Side-chain replacements in a minibinder against a Novosphingobium BLUF domain-containing protein

The binder covers a surface of the Novosphingobium BLUF domain-containing protein where a helix runs beside a strand, with hydrophobic side chains flanked by acidic ones. A 70-residue minibinder meets this surface with its third helix, first strand and nearby loops. All structures and outcomes here are computed, and none is measured in a laboratory.

Target sequence: MTGDIRITPLSRLLYVSRCTLEETGAARDYLVAELTERSARRNAAVQLTGTLLCVGDAFIQVLEGPPAAIERTFEAICCDFRHEDVKLIDLVPVRERIFPEWSMVRIGADAEASVALEGDLEDIRFLVGINAREAISQMRRLLDSQRPTAEAA

Starting binder sequence: MTEEELEFLNQLFRKGQYIDIGGKDVSPEEYRFRLRVLEKIVEMNNVSPQKRRIARLFIRIIKQKLEQLQ

Modelled complex:
Amino acid sequence: MTGDIRITPLSRLLYVSRCTLEETGAARDYLVAELTERSARRNAAVQLTGTLLCVGDAFIQVLEGPPAAIERTFEAICCDFRHEDVKLIDLVPVRERIFPEWSMVRIGADAEASVALEGDLEDIRFLVGINAREAISQMRRLLDSQRPTAEAA
Amino acid sequence: MTEEELEFLNQLFRKGQYIDIGGKDVSPEEYRFRLRVLEKIVEMNNVSPQKRRIARLFIRIIKQKLEQLQ
């Protein structure tokens, strides 16, 4: 007789959008940080994890978790005026999360990390339209190598 | 299906290219066209479960967009 097999359905979504925030520089970074924190709170409530990066005027976000929660969150994003030109790049079933540590984390969250990562963030922006799997792998690599809180110690 | 509809279907599922559903240049007529094609895709026997799921998601989003444009 088959043993108890618990399979929690997981999906991963990758999208790109154009950021409509009018602010520039530090004011824009502050507003993106607020958006990230709000997203983390909402994601935690529905078992979503992921990462976000902002390069130029582009938002790039990965969401992982229960398929229904991902779809509802993406629907809300598509209907939110703060996101224009939303493009769904990938939505696939997965066996495990790549970003289980965070309800939402921003890559390049502070000025020190942002300067160090500028080229890598641009590379990810180009990869997103070509090879979603590799773009996500690069996002994971950057998070592992550029930990803002650990660096302060 | 018309040639125009088949062309949209082929573009919709090209690797790494999905419909832009957040753009402000999309007219209600274009959204209705997209809905018509997506609803046909949902009914097709030879569409993968993944593609059918994505088509259903886009139908919901486009209906919300059309409601907002009233």

Each round is compared with the parent sequence, the best design up to that point. Replacements are always in the binder.

Round 1 makes p.Gln17Ile, at a loop residue with no lasting target contact. With this replacement, the target is predicted to find the binder a looser partner. The variant has no reliable bound structure, and direct contacts do not explain the loss.

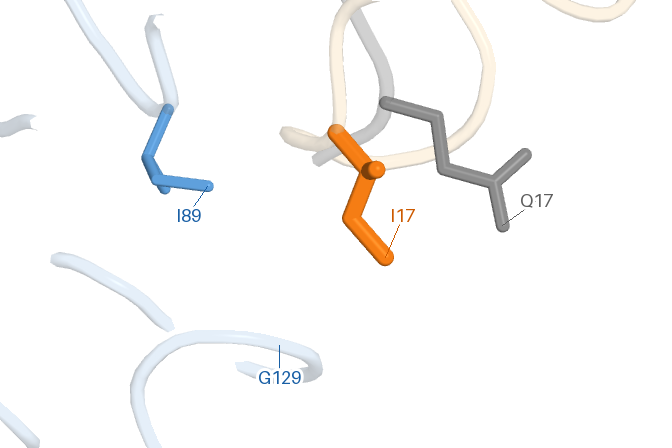
The p.Gln17Ile site near target Ile89 and Gly129, with the old side chain gray, the new one orange and target residues blue. In every panel, a dashed line is a polar contact in that particular model; the discussion ignores those that don't recur across predictions.

Round 2 makes p.Glu67Arg in the third helix, where the glutamate does not engage the target. One would expect this variant to bind more tightly, and it becomes the parent sequence. The arginine makes no lasting contact either, but binder Arg53 and Ile54 now reach target Leu91 and Leu88, while binder Asp20 loses its packing with target Lys87. The charge reversal may suit the acidic surface from a distance.

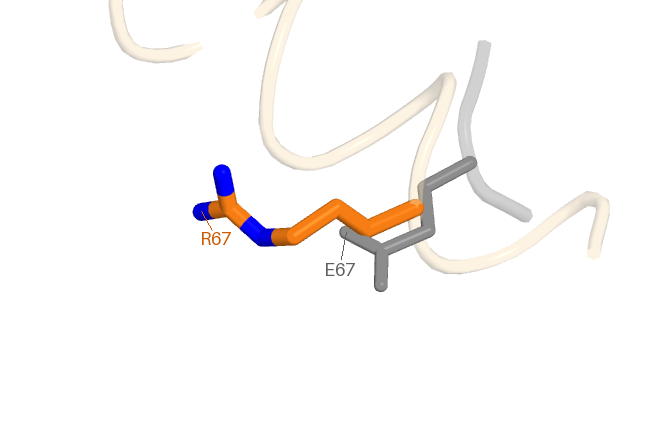
The p.Glu67Arg site, with no target residue near enough to draw.

Round 3 applies p.Leu57Gln to a helix residue resting against target Glu71, Phe74 and Glu75. The replacement sharply lowers predicted affinity. No dependable complex emerges, probably because a polar amide is a poor cover for the phenylalanine ring.

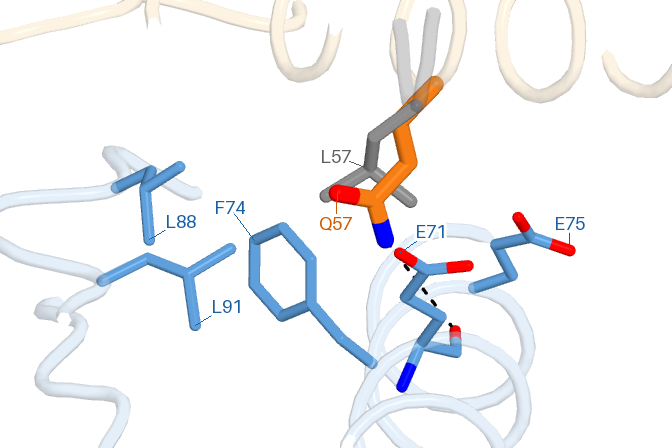
The p.Leu57Gln site with target Glu71, Phe74, Glu75, Leu88 and Leu91.

Round 4 combines p.Ile21Val and p.Gln64Leu. Strand residue Ile21 only grazes target Val86, while helix residue Gln64 lies against target Cys79. The mutant is predicted to bind more avidly, and both replacements are kept. Val21 makes no lasting contact, and binder Ile54 leaves target Leu88. Leu64 stays on target Cys79 and may suit its nonpolar side chain better, although the two effects cannot be separated.

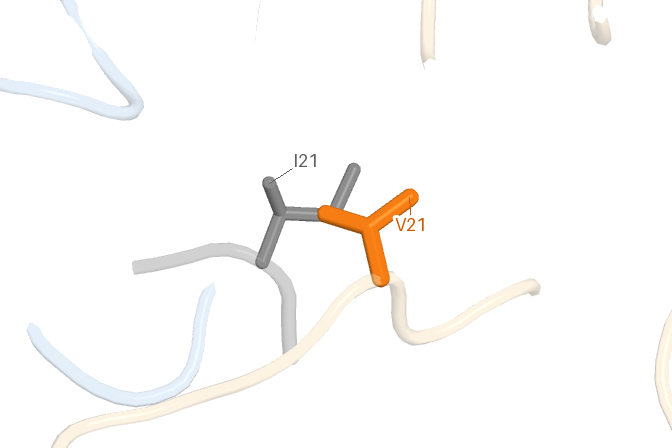
The p.Ile21Val site, with no target residue in drawing range.

Round 5 pairs p.Gln17Ile with p.Arg53Tyr. Gln17 now brushes target Leu88 and Ile89. Arg53 hydrogen-bonds to target Ser11, forms a salt bridge with Glu71 and leans on Leu91. The target is predicted to find this variant a much looser partner. Ile17 skims target Lys87 and Leu88, while Tyr53 hydrogen-bonds to target Glu71 and retains Leu91 but gives up the salt bridge and the Ser11 bond. Binder Tyr18 and Leu57 also lose target Ile89 and Phe74, respectively. Either replacement could contribute.

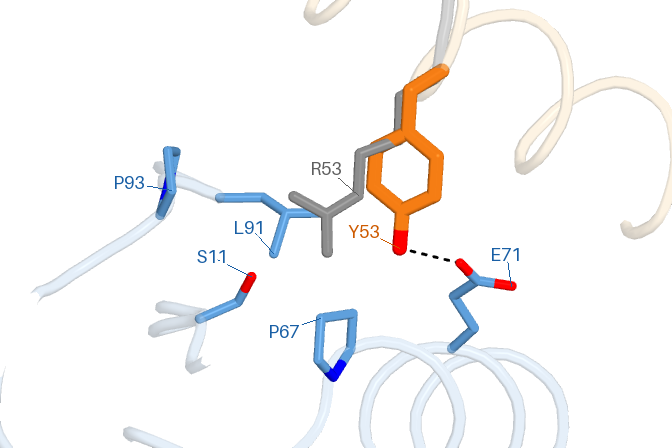
The p.Arg53Tyr site with target Ser11, Glu71 and Leu91.

Round 6 combines p.Gly23Ser, at a loop residue in faint contact with target Asp85, and p.Arg53Tyr, at the partner of target Ser11, Glu71 and Leu91. One would expect about the same affinity as the parent sequence, which is retained. Ser23 hydrogen-bonds to target Asp85, Tyr53 behaves as before, and binder Leu57 again loses target Phe74. The serine's new bond may offset the missing salt bridge.

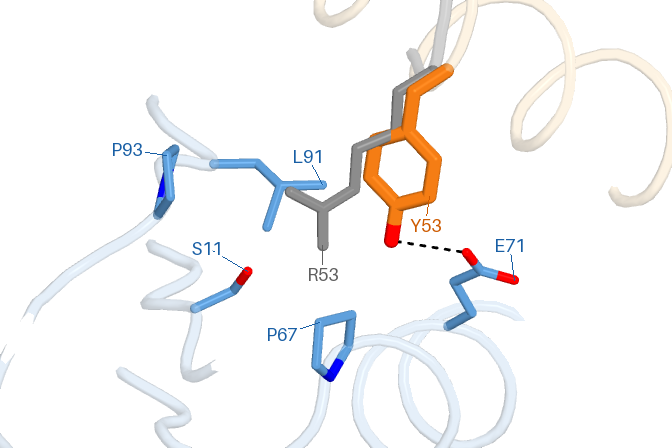
The p.Arg53Tyr site in round 6, with target Ser11, Glu71 and Leu91.

Round 7 makes p.Gln17Ile and p.Asp20Glu. Gln17 lightly meets target Leu88 and Ile89, and strand residue Asp20 lightly meets target Val86 and Lys87. Together the replacements greatly lower predicted affinity. Ile17 has no lasting contact, and the longer Glu20 reaches target Lys87 but sits near Asp85, which may repel it. Binder Tyr18 and Leu57 again lose target Ile89 and Phe74.

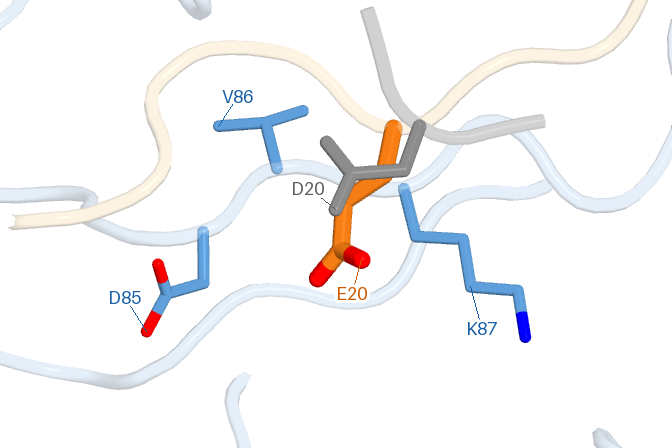
The p.Asp20Glu site with target Asp85, Val86 and Lys87.

Round 8 introduces p.Tyr18Asn and p.Arg53Tyr. Loop residue Tyr18 rests on target Leu88 and Ile89, and Arg53 engages target Ser11, Glu71 and Leu91. The mutant is predicted to bind less avidly than the parent sequence. The smaller, polar Asn18 only grazes the two hydrophobic residues, and Tyr53 again trades the salt bridge for a hydrogen bond. Either may outweigh binder Ile54 regaining target Leu88.

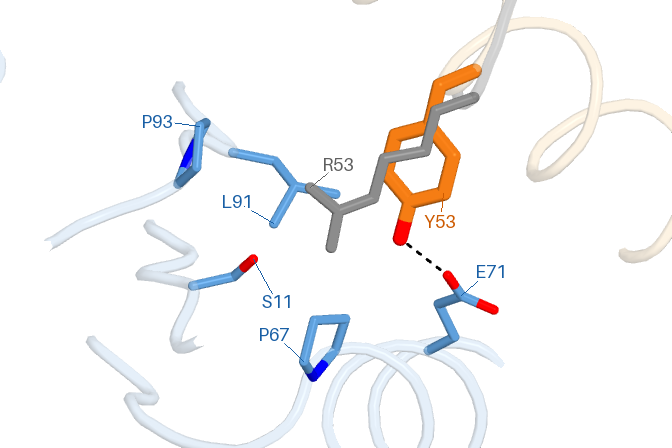
The p.Arg53Tyr site in round 8, with target Ser11, Glu71 and Leu91.

Round 9 makes p.Lys24Asp and p.Ile61Ser. Loop residue Lys24 forms a salt bridge with target Glu84, and helix residue Ile61 covers target Phe74, Glu75 and Cys78. The target is predicted to find this variant a far looser partner. The complex cannot be modelled reliably, plausibly because an acid now faces an acidic loop and a small polar residue faces a hydrophobic patch.

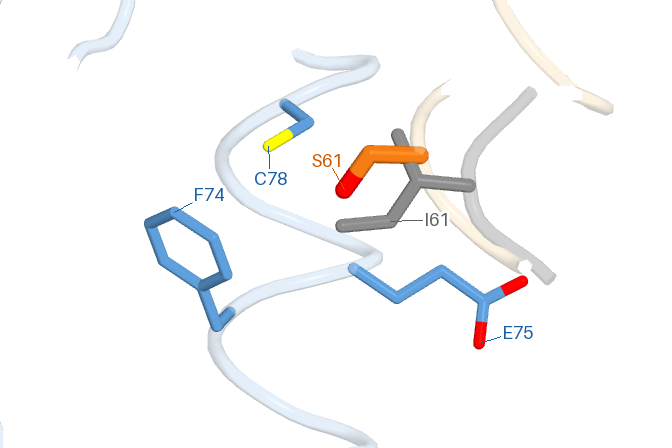
The p.Ile61Ser site with target Phe74, Glu75 and Cys78.

Round 10 combines p.Lys24Tyr, at the partner of target Glu84, with p.Leu64Ile, beside target Cys79. One would expect weaker binding than with the parent sequence. Ile64 preserves its contact, whereas Tyr24 holds none. The lost salt bridge is a likely cause, although isoleucine may also fit the helix less well.

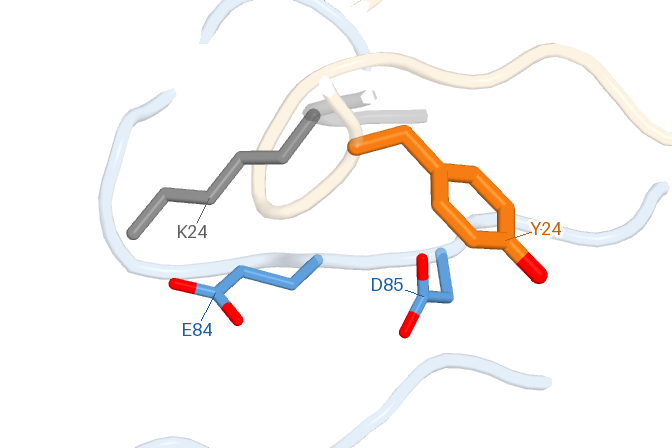
The p.Lys24Tyr site with target Glu84 and Asp85.

Round 11 tests p.Arg53Tyr alone, at the residue engaging target Ser11, Glu71 and Leu91. The replacement lowers predicted affinity. Tyr53 retains target Glu71 and Leu91, but the charge pair and Ser11 bond are gone, and binder Leu57 loses target Phe74. Arginine seems to suit this site because it offers charge, hydrogen bonding and a nonpolar stem together. By comparison, p.Gly23Ser appears to compensate in round 6, and p.Gln17Ile to deepen the loss in round 5.

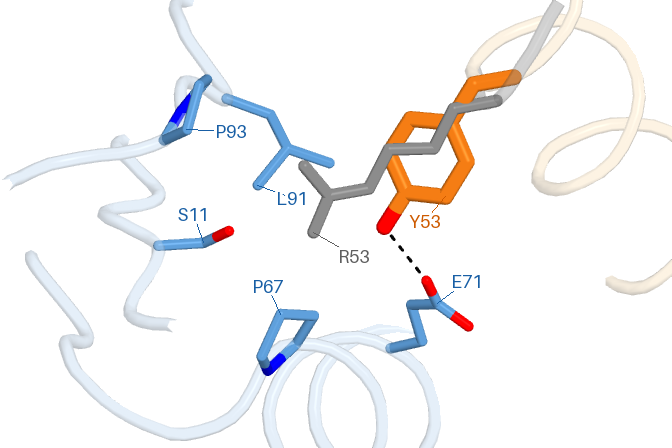
The single p.Arg53Tyr replacement with target Ser11, Glu71 and Leu91.

Round 12 makes p.Leu57Ala and p.Arg60Gln. Leu57 contacts target Glu71, Phe74 and Glu75, and its helix neighbour Arg60 forms salt bridges with both glutamates. The mutant is predicted to bind far less avidly. It yields no trustworthy bound structure, presumably because hydrophobic bulk and a complementary charge disappear together.

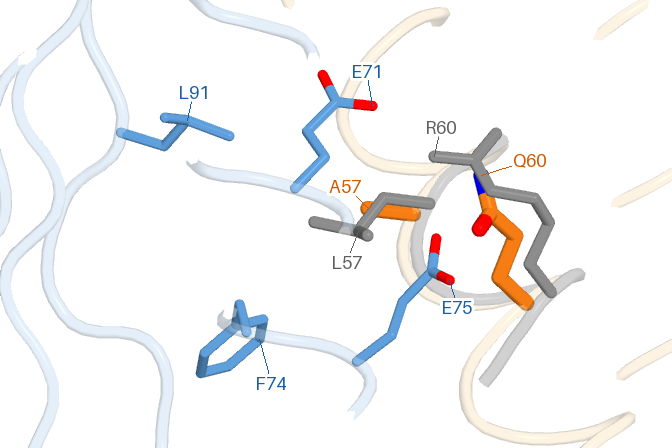
The p.Leu57Ala and p.Arg60Gln variant laid onto the earlier design's pose, with target Glu71, Phe74, Glu75 and Leu91.

Round 13 combines p.Phe58Leu, at a helix residue touching target Leu88, with p.Ile61Val, over target Phe74, Glu75 and Cys78. The target is predicted to find this variant a tighter partner, and it becomes the parent sequence. Leu58 loses target Leu88, and Val61 keeps only target Glu75 and Cys78. However, binder Val21 now reaches target Phe74, and binder Lys65 settles against target Cys78. The smaller side chains may let their neighbours sit closer.

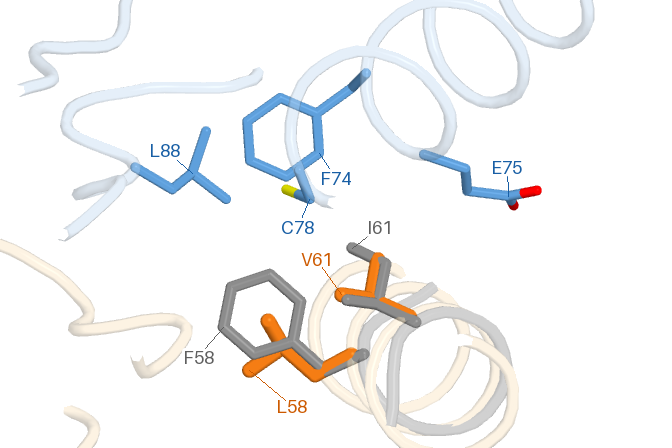
The p.Ile61Val and p.Phe58Leu sites with target Phe74, Glu75, Cys78 and Leu88.

Round 14 pairs p.Gln17Ile, where no lasting contact now exists, with p.Gly22Ser, at a strand residue skimming target Asp85 and Val86. One would expect much weaker binding. Ile17 brushes target Leu88 and Ile89, Ser22 rests against target Val86, and binder Leu58 meets target Leu88. Binder Asp20 nears the like-charged target Asp85, and binder Lys65 loses its packing with target Cys78. Suspicion falls on Ile17, since every variant carrying it fares worse.

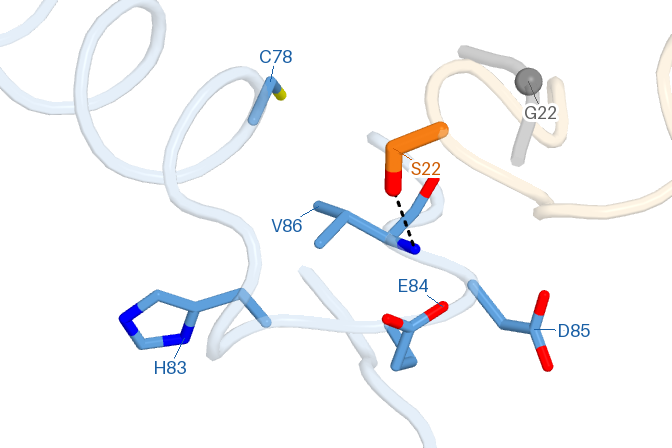
The p.Gly22Ser site with target Cys78, Glu84, Asp85 and Val86.

Round 15 makes p.Gly22Ser, next to target Asp85 and Val86, and p.Val61Ile, at the residue touching target Glu75 and Cys78. The pair raises predicted affinity and is carried forward. Ser22 forms a backbone-to-backbone hydrogen bond with target Val86, and the restored Ile61 recovers target Phe74. Binder Val21 gains target Leu88 and the Lys24 backbone bonds to target Asp85, although binder Lys65 loses its packing with target Cys78. Better strand pairing and fuller hydrophobic cover may both contribute.

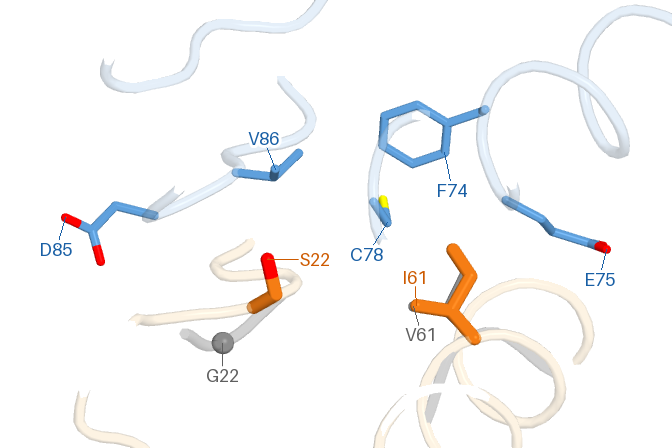
The p.Val61Ile and p.Gly22Ser sites with target Phe74, Glu75, Cys78, Asp85 and Val86.

Round 16 introduces p.Gln50Val and p.Ile61Ser. Helix residue Gln50 hydrogen-bonds to the backbone of target Leu91, and Ile61 covers target Phe74, Glu75 and Cys78. The mutant is predicted to bind far less avidly. As in round 9, a Ser61 variant has no reliable bound structure, suggesting a need for nonpolar bulk there, though valine also cannot supply the glutamine's hydrogen bond.

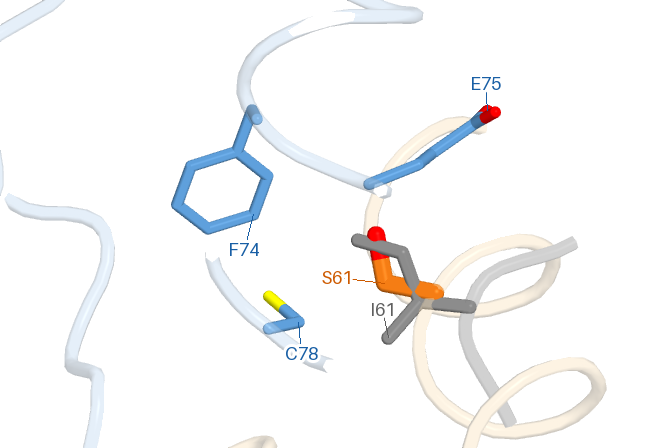
The p.Ile61Ser site in round 16, with target Phe74, Glu75 and Cys78.

Round 17 combines p.Gly16Asp, at a loop residue grazing target Gly129, with p.Gln50Glu, at the partner of the target Leu91 backbone. The target is predicted to find this variant an essentially unchanged partner, and the parent sequence stays. Asp16 still only grazes target Gly129, and Glu50 loses its hydrogen bond, which therefore seems dispensable in this combination.

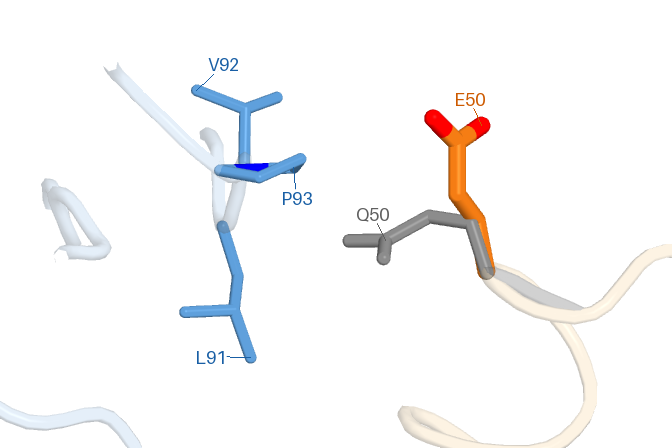
The p.Gln50Glu site with target Leu91, Val92 and Pro93.

The best design is the round 15 variant, which has a confidently modelled interface and is predicted to bind far more tightly than the starting binder. It carries p.Ile21Val, p.Gly22Ser, p.Phe58Leu, p.Gln64Leu and p.Glu67Arg.

Final binder sequence: MTEEELEFLNQLFRKGQYIDVSGKDVSPEEYRFRLRVLEKIVEMNNVSPQKRRIARLLIRIIKLKLRQLQ

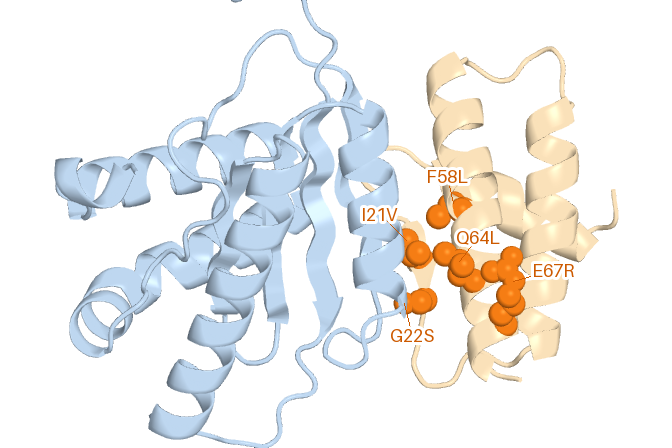
The whole final complex, with the target pale blue, the binder pale orange and side chains that differ from the start as orange spheres.

Against the target helix, the predictions favor aliphatic side chains around Phe74, Cys78 and Cys79: leucine at binder position 57, isoleucine or valine at 61, and probably leucine at 64. They favor positive charge near the target's acids, with binder Arg53 and Arg60 pairing with target Glu71, Arg60 also with Glu75, and binder Lys24 near target Glu84. Arginine also outperforms glutamate at binder position 67 without lasting contact.

Along the target strand, the preferred design bonds the backbones of binder Ile19, Val21 and Ser22 to target Leu88 and Val86, with Val21 nestled among target Phe74, Cys78, Val86 and Leu88, and binder Tyr18 against target Lys87 and Ile89. The predictions argue against isoleucine at binder position 17, glutamine at 57 and tyrosine at 53. On the evidence of paired replacements only, they also discourage alanine at 57, serine at 61 and removal of the positive charge at 24 or 60.